Student: The starting design is a 64-residue minibinder: MAQVRSVADLARAIHDMLERGDEILRLEFSDGRRATLNPEQARATYRAAFQDIINNGKAADDDY

Its target is a DUF1893 domain-containing protein from Thomasclavelia: MNLIKKGRRILVENGYTFVALKKDEIYSSTLHGIKPLMSKIFVSNDYFKDYIVIDRVIGRAAALLLIRSKVKYIHGFILSEPAKDLLEQYHIDYSYDYLVPYITNRDKNRMCSLEASVLDVDDLEQGFKIICREMIEKNK

This is the structural model for those sequences.
Amino acid sequence: MNLIKKGRRILVENGYTFVALKKDEIYSSTLHGIKPLMSKIFVSNDYFKDYIVIDRVIGRAAALLLIRSKVKYIHGFILSEPAKDLLEQYHIDYSYDYLVPYITNRDKNRMCSLEASVLDVDDLEQGFKIICREMIEKNK
Amino acid sequence: MAQVRSVADLARAIHDMLERGDEILRLEFSDGRRATLNPEQARATYRAAFQDIINNGKAADDDY
Repeated sequence: MNLIKKGRRILVENGYTFVALKKDEIYSSTLHGIKPLMSKIFVSNDYFKDYIVIDRVIGRAAALLLIRSKVKYIHGFILSEPAKDLLEQYHIDYSYDYLVPYITNRDKNRMCSLEASVLDVDDLEQGFKIICREMIEKNK
Repeated sequence: MAQVRSVADLARAIHDMLERGDEILRLEFSDGRRATLNPEQARATYRAAFQDIINNGKAADDDY
């Protein structure tokens, strides 16, 4: 069974941003950024353990959270170099369609704030705390 | 004493309390109500507050 191919098809055909698969379990979302991932792992860190994850855009923050959650495989339609570096460091199985130097903000005039916040962070628990703080600050 | 005008204020106050390792967090809400949280209460409240931010907060700007 090719779950990666299945997940890519589900994502594209339904306009999802995030799809996670494990055997017969499917989770999907249209929420942007790290929201689909964070909504589950904040309550249960191993919610996605051993899942295959397909995401439209994977920056370093998303990669950090996915690694910490012990996912089986990660595919990004777009993957940033800082995200790729972290995946390599932790020996995570992954693939991508397009590699970019970094994730930009919505206006494309600077680096995404989440990407920037964890550029030099290799520790998964420290990164998780930083990402939580960034999400809170964006909603003040 | 932390002033709480929003769910984000609440989440931030608790985040900082837990990071510092404080035993007590004192809160004052916009309607004048006050509350005191110990670490166990703070963790439960933080979970709820953060989930609300995820559900009702603005979109992340890391979309390409």

How does it sit?

Tutor: All structures and binding outcomes here are computed, not measured. Binder helix 1 lays A8, A11, R12 and H15 along the target's R133 to K140 stretch. On helix 2, F50 meets a hydrophobic target patch of M38, F42, C132, M135 and I136. Each mutant is compared with the template, the best design so far.

Student: Take F to W at position 50, on that patch, and D to H at position 61, which grazes target R106 and K138.

Tutor: The mutant ranks lower, with no reliable pose. Tryptophan may be too bulky for the patch.

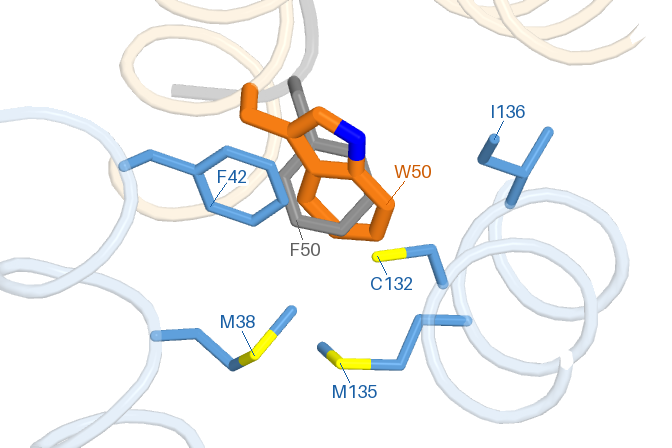
F to W at position 50 beside target M38, F42 and I136, with the old side chain gray, the new orange and target residues blue. Here and below, any dashes link polar atoms that lie close in one sampled model; a bond that most other predictions lack is treated as absent in the text.

Student: What about I to E at position 54 and D to Q at position 63? The isoleucine contacts target M38 and S39; the aspartate skims T104 and N105.

Tutor: It underperforms in silico and cannot be placed confidently. A charge probably suits the hydrophobic surface poorly.

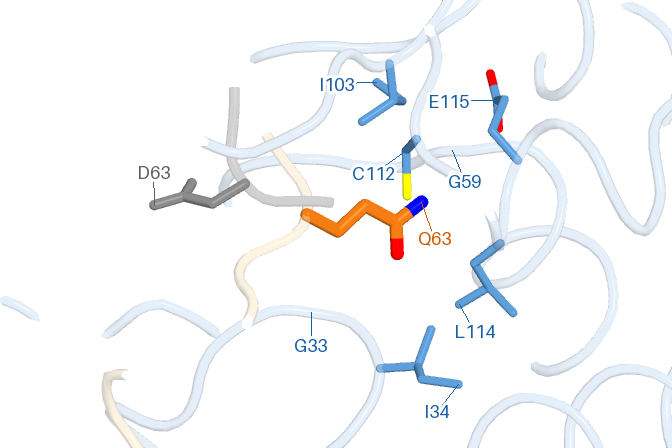
D to Q at position 63, near target I34, I103 and L114.

Student: And A to G at position 11, against target I136, with D to E at position 62, which brushes target G33, I34 and L114?

Tutor: That comes out behind, its pose uncertain. Glycine removes a contacting methyl group and may loosen the helix.

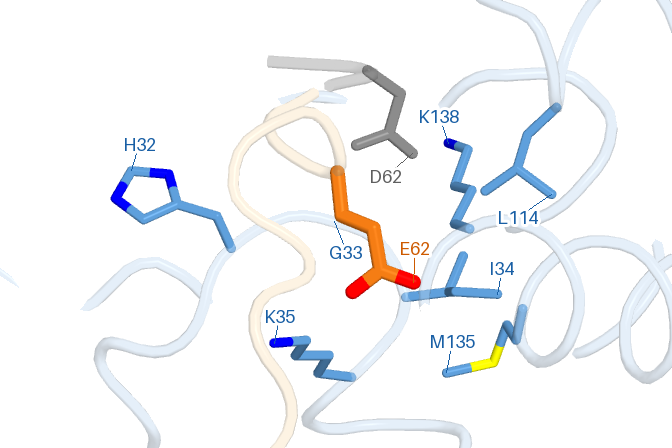
D to E at position 62, overlaid on the template's pose near target G33, I34 and L114.

Student: Consider I to H at position 53, K to Y at position 58 and A to D at position 59. The first two touch target N139; the alanine has no steady partner.

Tutor: The modelled interaction gets weaker. Without a dependable pose, contacts cannot say which replacement is responsible.

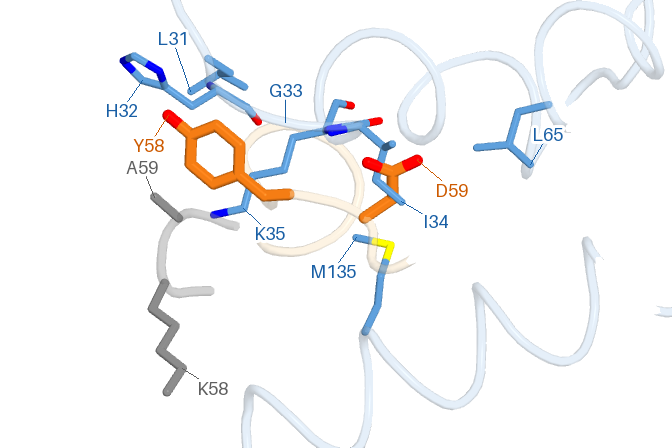
A to D at position 59 and K to Y at position 58, overlaid on the template's pose near target L31 and K35.

Student: How about I to W at position 53, beside target N139, and Y to S at position 64, on target V57 and I78?

Tutor: This ranks lower and has no clear placement. Crowding by tryptophan is one possible cause.

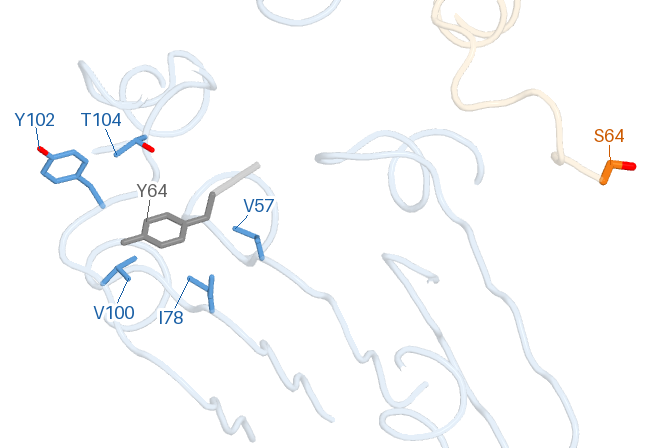
Y to S at position 64, overlaid on the template's pose near target V57 and I78.

Student: Next is F to M at position 50, on the patch, with Q to L at position 51, which hardly reaches target S39 and V43.

Tutor: It outperforms the start by far in silico and becomes the template. M50 contacts target F42, C132 and I136, L51 covers target S39 and F42, and binder I54 gains target F42 and M135. Flexible methionine may let the helix settle while leucine widens the nonpolar face, though their effects are not separated.

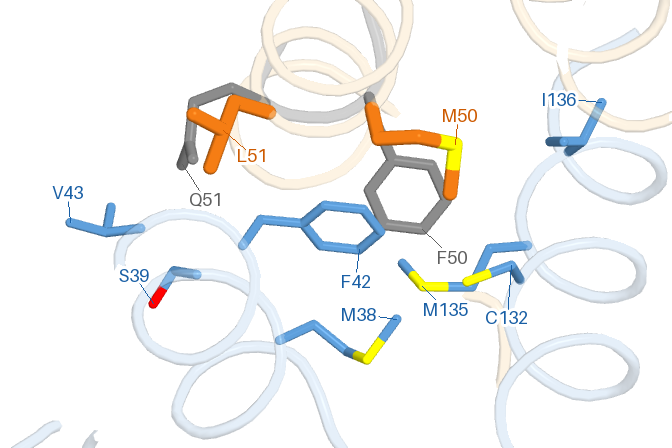
F to M at position 50 and Q to L at position 51, with target S39, F42, C132 and I136.

Student: Now Y to S at position 46, L to V at position 51 and I to M at position 54? All three old residues touch target F42.

Tutor: The mutant ranks far lower, without a trustworthy pose. Shortening two side chains may leave target F42 poorly covered.

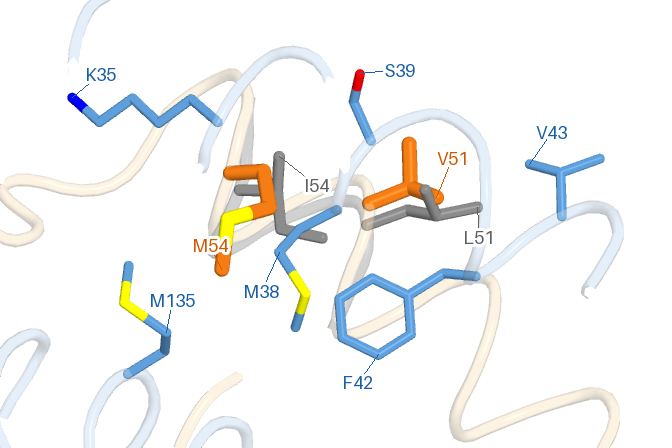
I to M at position 54 and L to V at position 51, with target M38, S39 and F42.

Student: Try H to D at position 15, Y to W at position 46 and M to Y at position 50. Histidine lies on target R133 and I136; the others share target F42.

Tutor: It falls far behind in the prediction, with its placement unresolved. A large ring at position 50 may again fit badly.

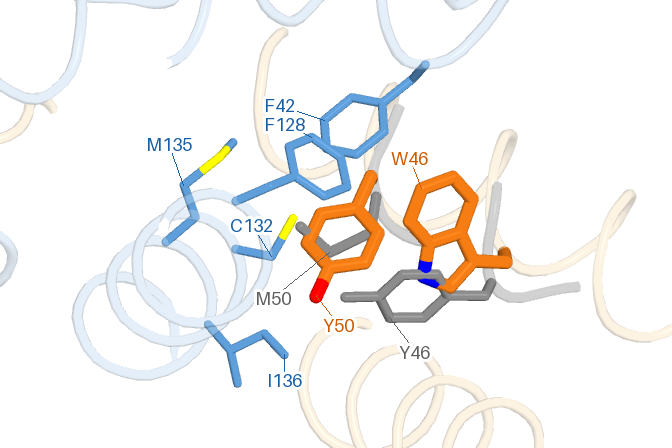
M to Y at position 50 and Y to W at position 46, with target F42, C132 and I136.

Student: What of E to K at position 23, A to G at position 59 and Y to F at position 64? Glutamate has no steady contact, alanine grazes target K35, and tyrosine rests on target V57 and I103.

Tutor: It ranks about level, so the template stays. F64 keeps both contacts and adds target G33, suggesting the hydroxyl matters little.

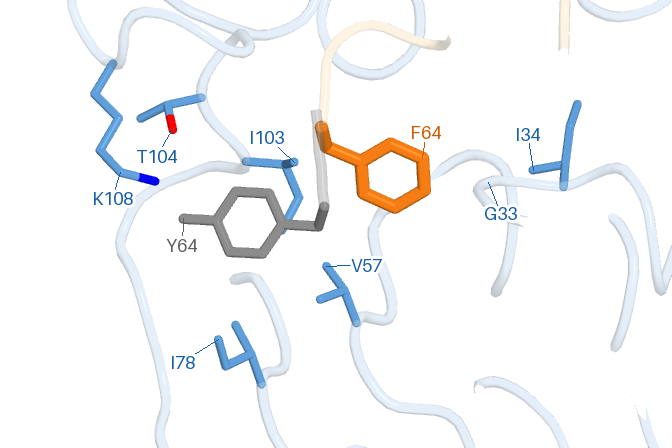
Y to F at position 64, with target G33, V57 and I103.

Student: And I to L at position 53, on target N139, with N to F at position 55, which lacks a steady partner?

Tutor: The modelled interaction gets stronger, and both replacements enter the template. L53 adds target I136, while F55 reaches target L31 and S39. The broader nonpolar contact probably helps.

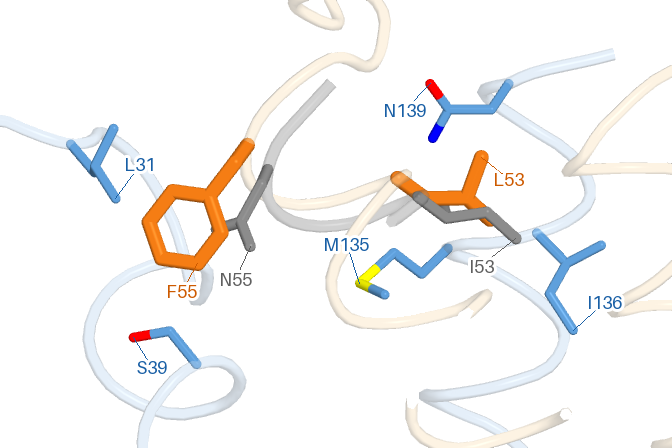
I to L at position 53 and N to F at position 55, with target L31, S39, I136 and N139.

Student: Take D to N at position 16, I to Y at position 54 and D to E at position 63. Isoleucine sits among target K35, M38, S39, F42 and M135; the aspartates touch little or nothing.

Tutor: It underperforms heavily in silico, and no firm pose emerges. Tyrosine is probably too large for that enclosed spot.

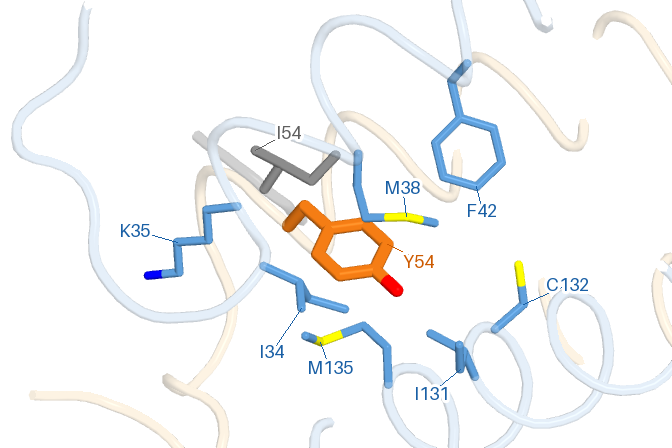
I to Y at position 54, with target K35, M38, F42 and M135.

Student: How about R to E at position 12, near the like charge of target K140, and Y to M at position 46, on target F42?

Tutor: This ranks lower. E12 forms a salt bridge with target K140 but approaches target E137, apparently trading one repulsion for another. M46 loses target F42 and only brushes I136.

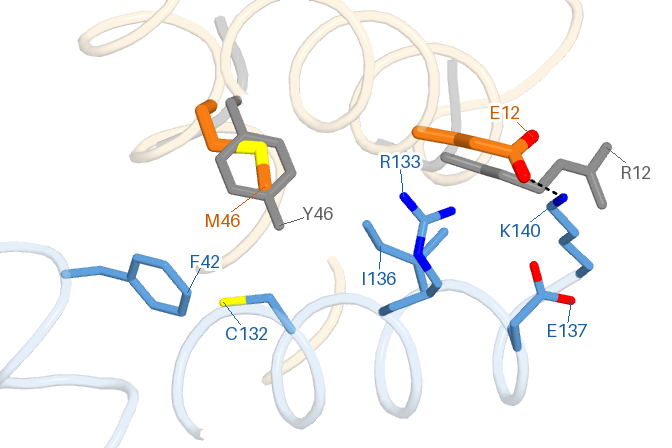
R to E at position 12 and Y to M at position 46, with target F42, E137 and K140.

Student: Consider D to E at position 61 and Y to N at position 64. Aspartate has a backbone hydrogen bond with target R106 and a salt bridge with R110; tyrosine contacts target V57 and I103.

Tutor: The prediction is essentially unchanged, and the template stays. The salt bridge and ring packing both go, so they seem to contribute little.

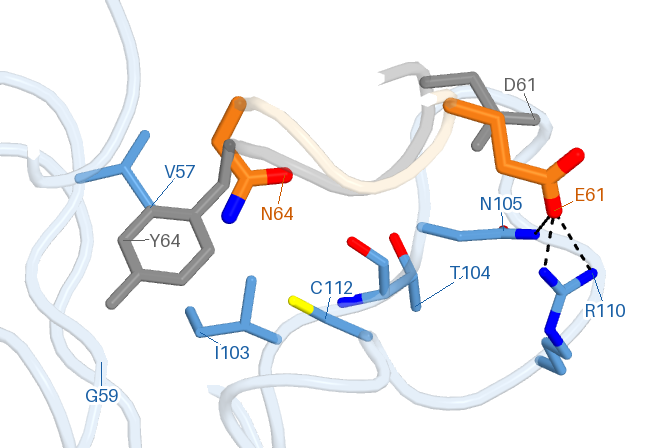
Y to N at position 64 and D to E at position 61, with target V57, I103 and R110.

Student: What about Y to E at position 46, on target F42, and M to R at position 50, on the patch?

Tutor: The modelled interaction gets much weaker, leaving no credible pose. Burying charges against nonpolar side chains is likely costly.

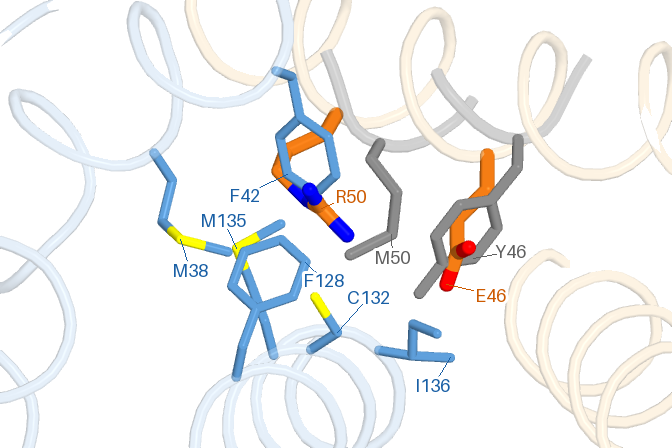
M to R at position 50 and Y to E at position 46, overlaid on the template's pose near target F42, C132 and I136.

Student: And A to L at position 8, against target N139 and K140, with L to F at position 51, on target S39 and F42?

Tutor: It ranks far lower. L8 adds target I136 and F51 adds target V43, but binder I54 loses target S39, and binder K58 its hydrogen bond to target K140. The extra bulk may unseat the helices.

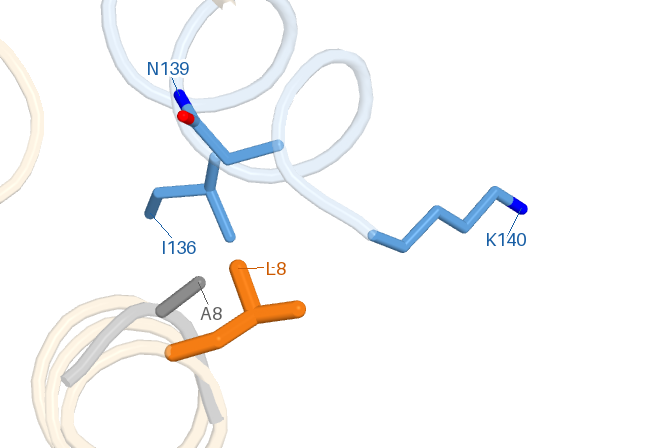
A to L at position 8, with target I136, N139 and K140.

Student: Try R to M at position 12, H to F at position 15 and I to V at position 54. Arginine is near target K140, histidine touches target K129, R133 and I136, and isoleucine fills that enclosed spot.

Tutor: This comes out ahead in the prediction and becomes the template. M12 lies along target R133, I136, E137 and K140, F15 contacts target K129 and I136, and V54 gives up only target F42. Binder E19 gains a salt bridge with target K129. Exchanging repulsion for packing plausibly helps, though no replacement is isolated.

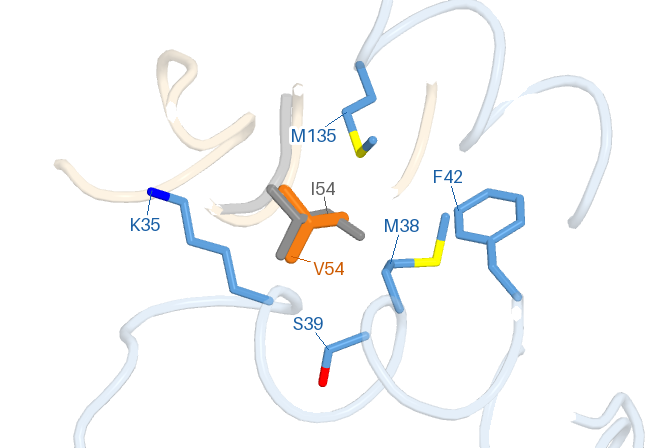
I to V at position 54, with target K35, M38, S39, F42 and M135.

Student: Now A to W at position 11, on target I136, and K to T at position 58, whose backbone hydrogen-bonds to target N139?

Tutor: That ranks far lower, with no convincing pose. Tryptophan probably cannot fit where alanine sits.

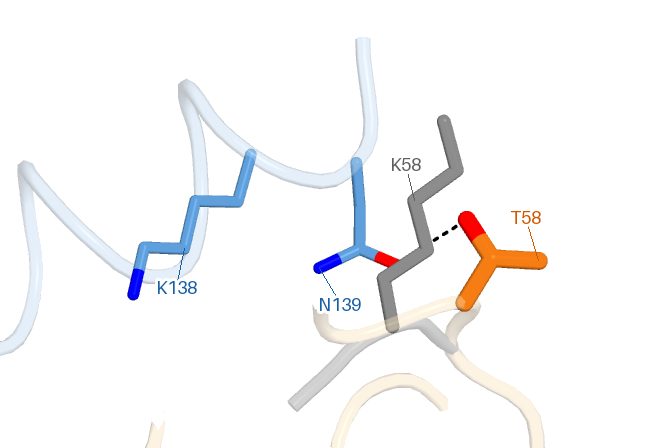
K to T at position 58, with target K138 and N139.

Student: Which design ranks highest overall?

Tutor: The one carrying M12, F15, M50, L51, L53, V54 and F55, far ahead of the start in the prediction: MAQVRSVADLAMAIFDMLERGDEILRLEFSDGRRATLNPEQARATYRAAMLDLVFNGKAADDDY

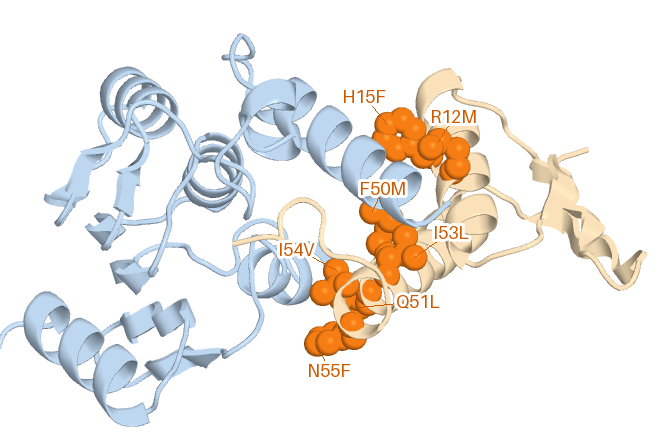
The whole complex, with the target pale blue, the binder pale orange and side chains differing from the start as orange spheres.

Student: So what does this target want?

Tutor: The predictions favor a closely fitted nonpolar face over target F42, M135 and I136. On binder helix 2, that means flexible methionine at 50, leucines at 51 and 53, valine or isoleucine at 54 and phenylalanine at 55, with Y46 retained. On helix 1, they favor small alanines at 8 and 11 and hydrophobic residues at 12 and 15. The tail tolerates some change at 61 and 64. Because replacements come in groups, these preferences are inferences, as are the things to avoid: charges at 46, 50 or 54, and extra bulk at 8, 11, 50, 51 or 54.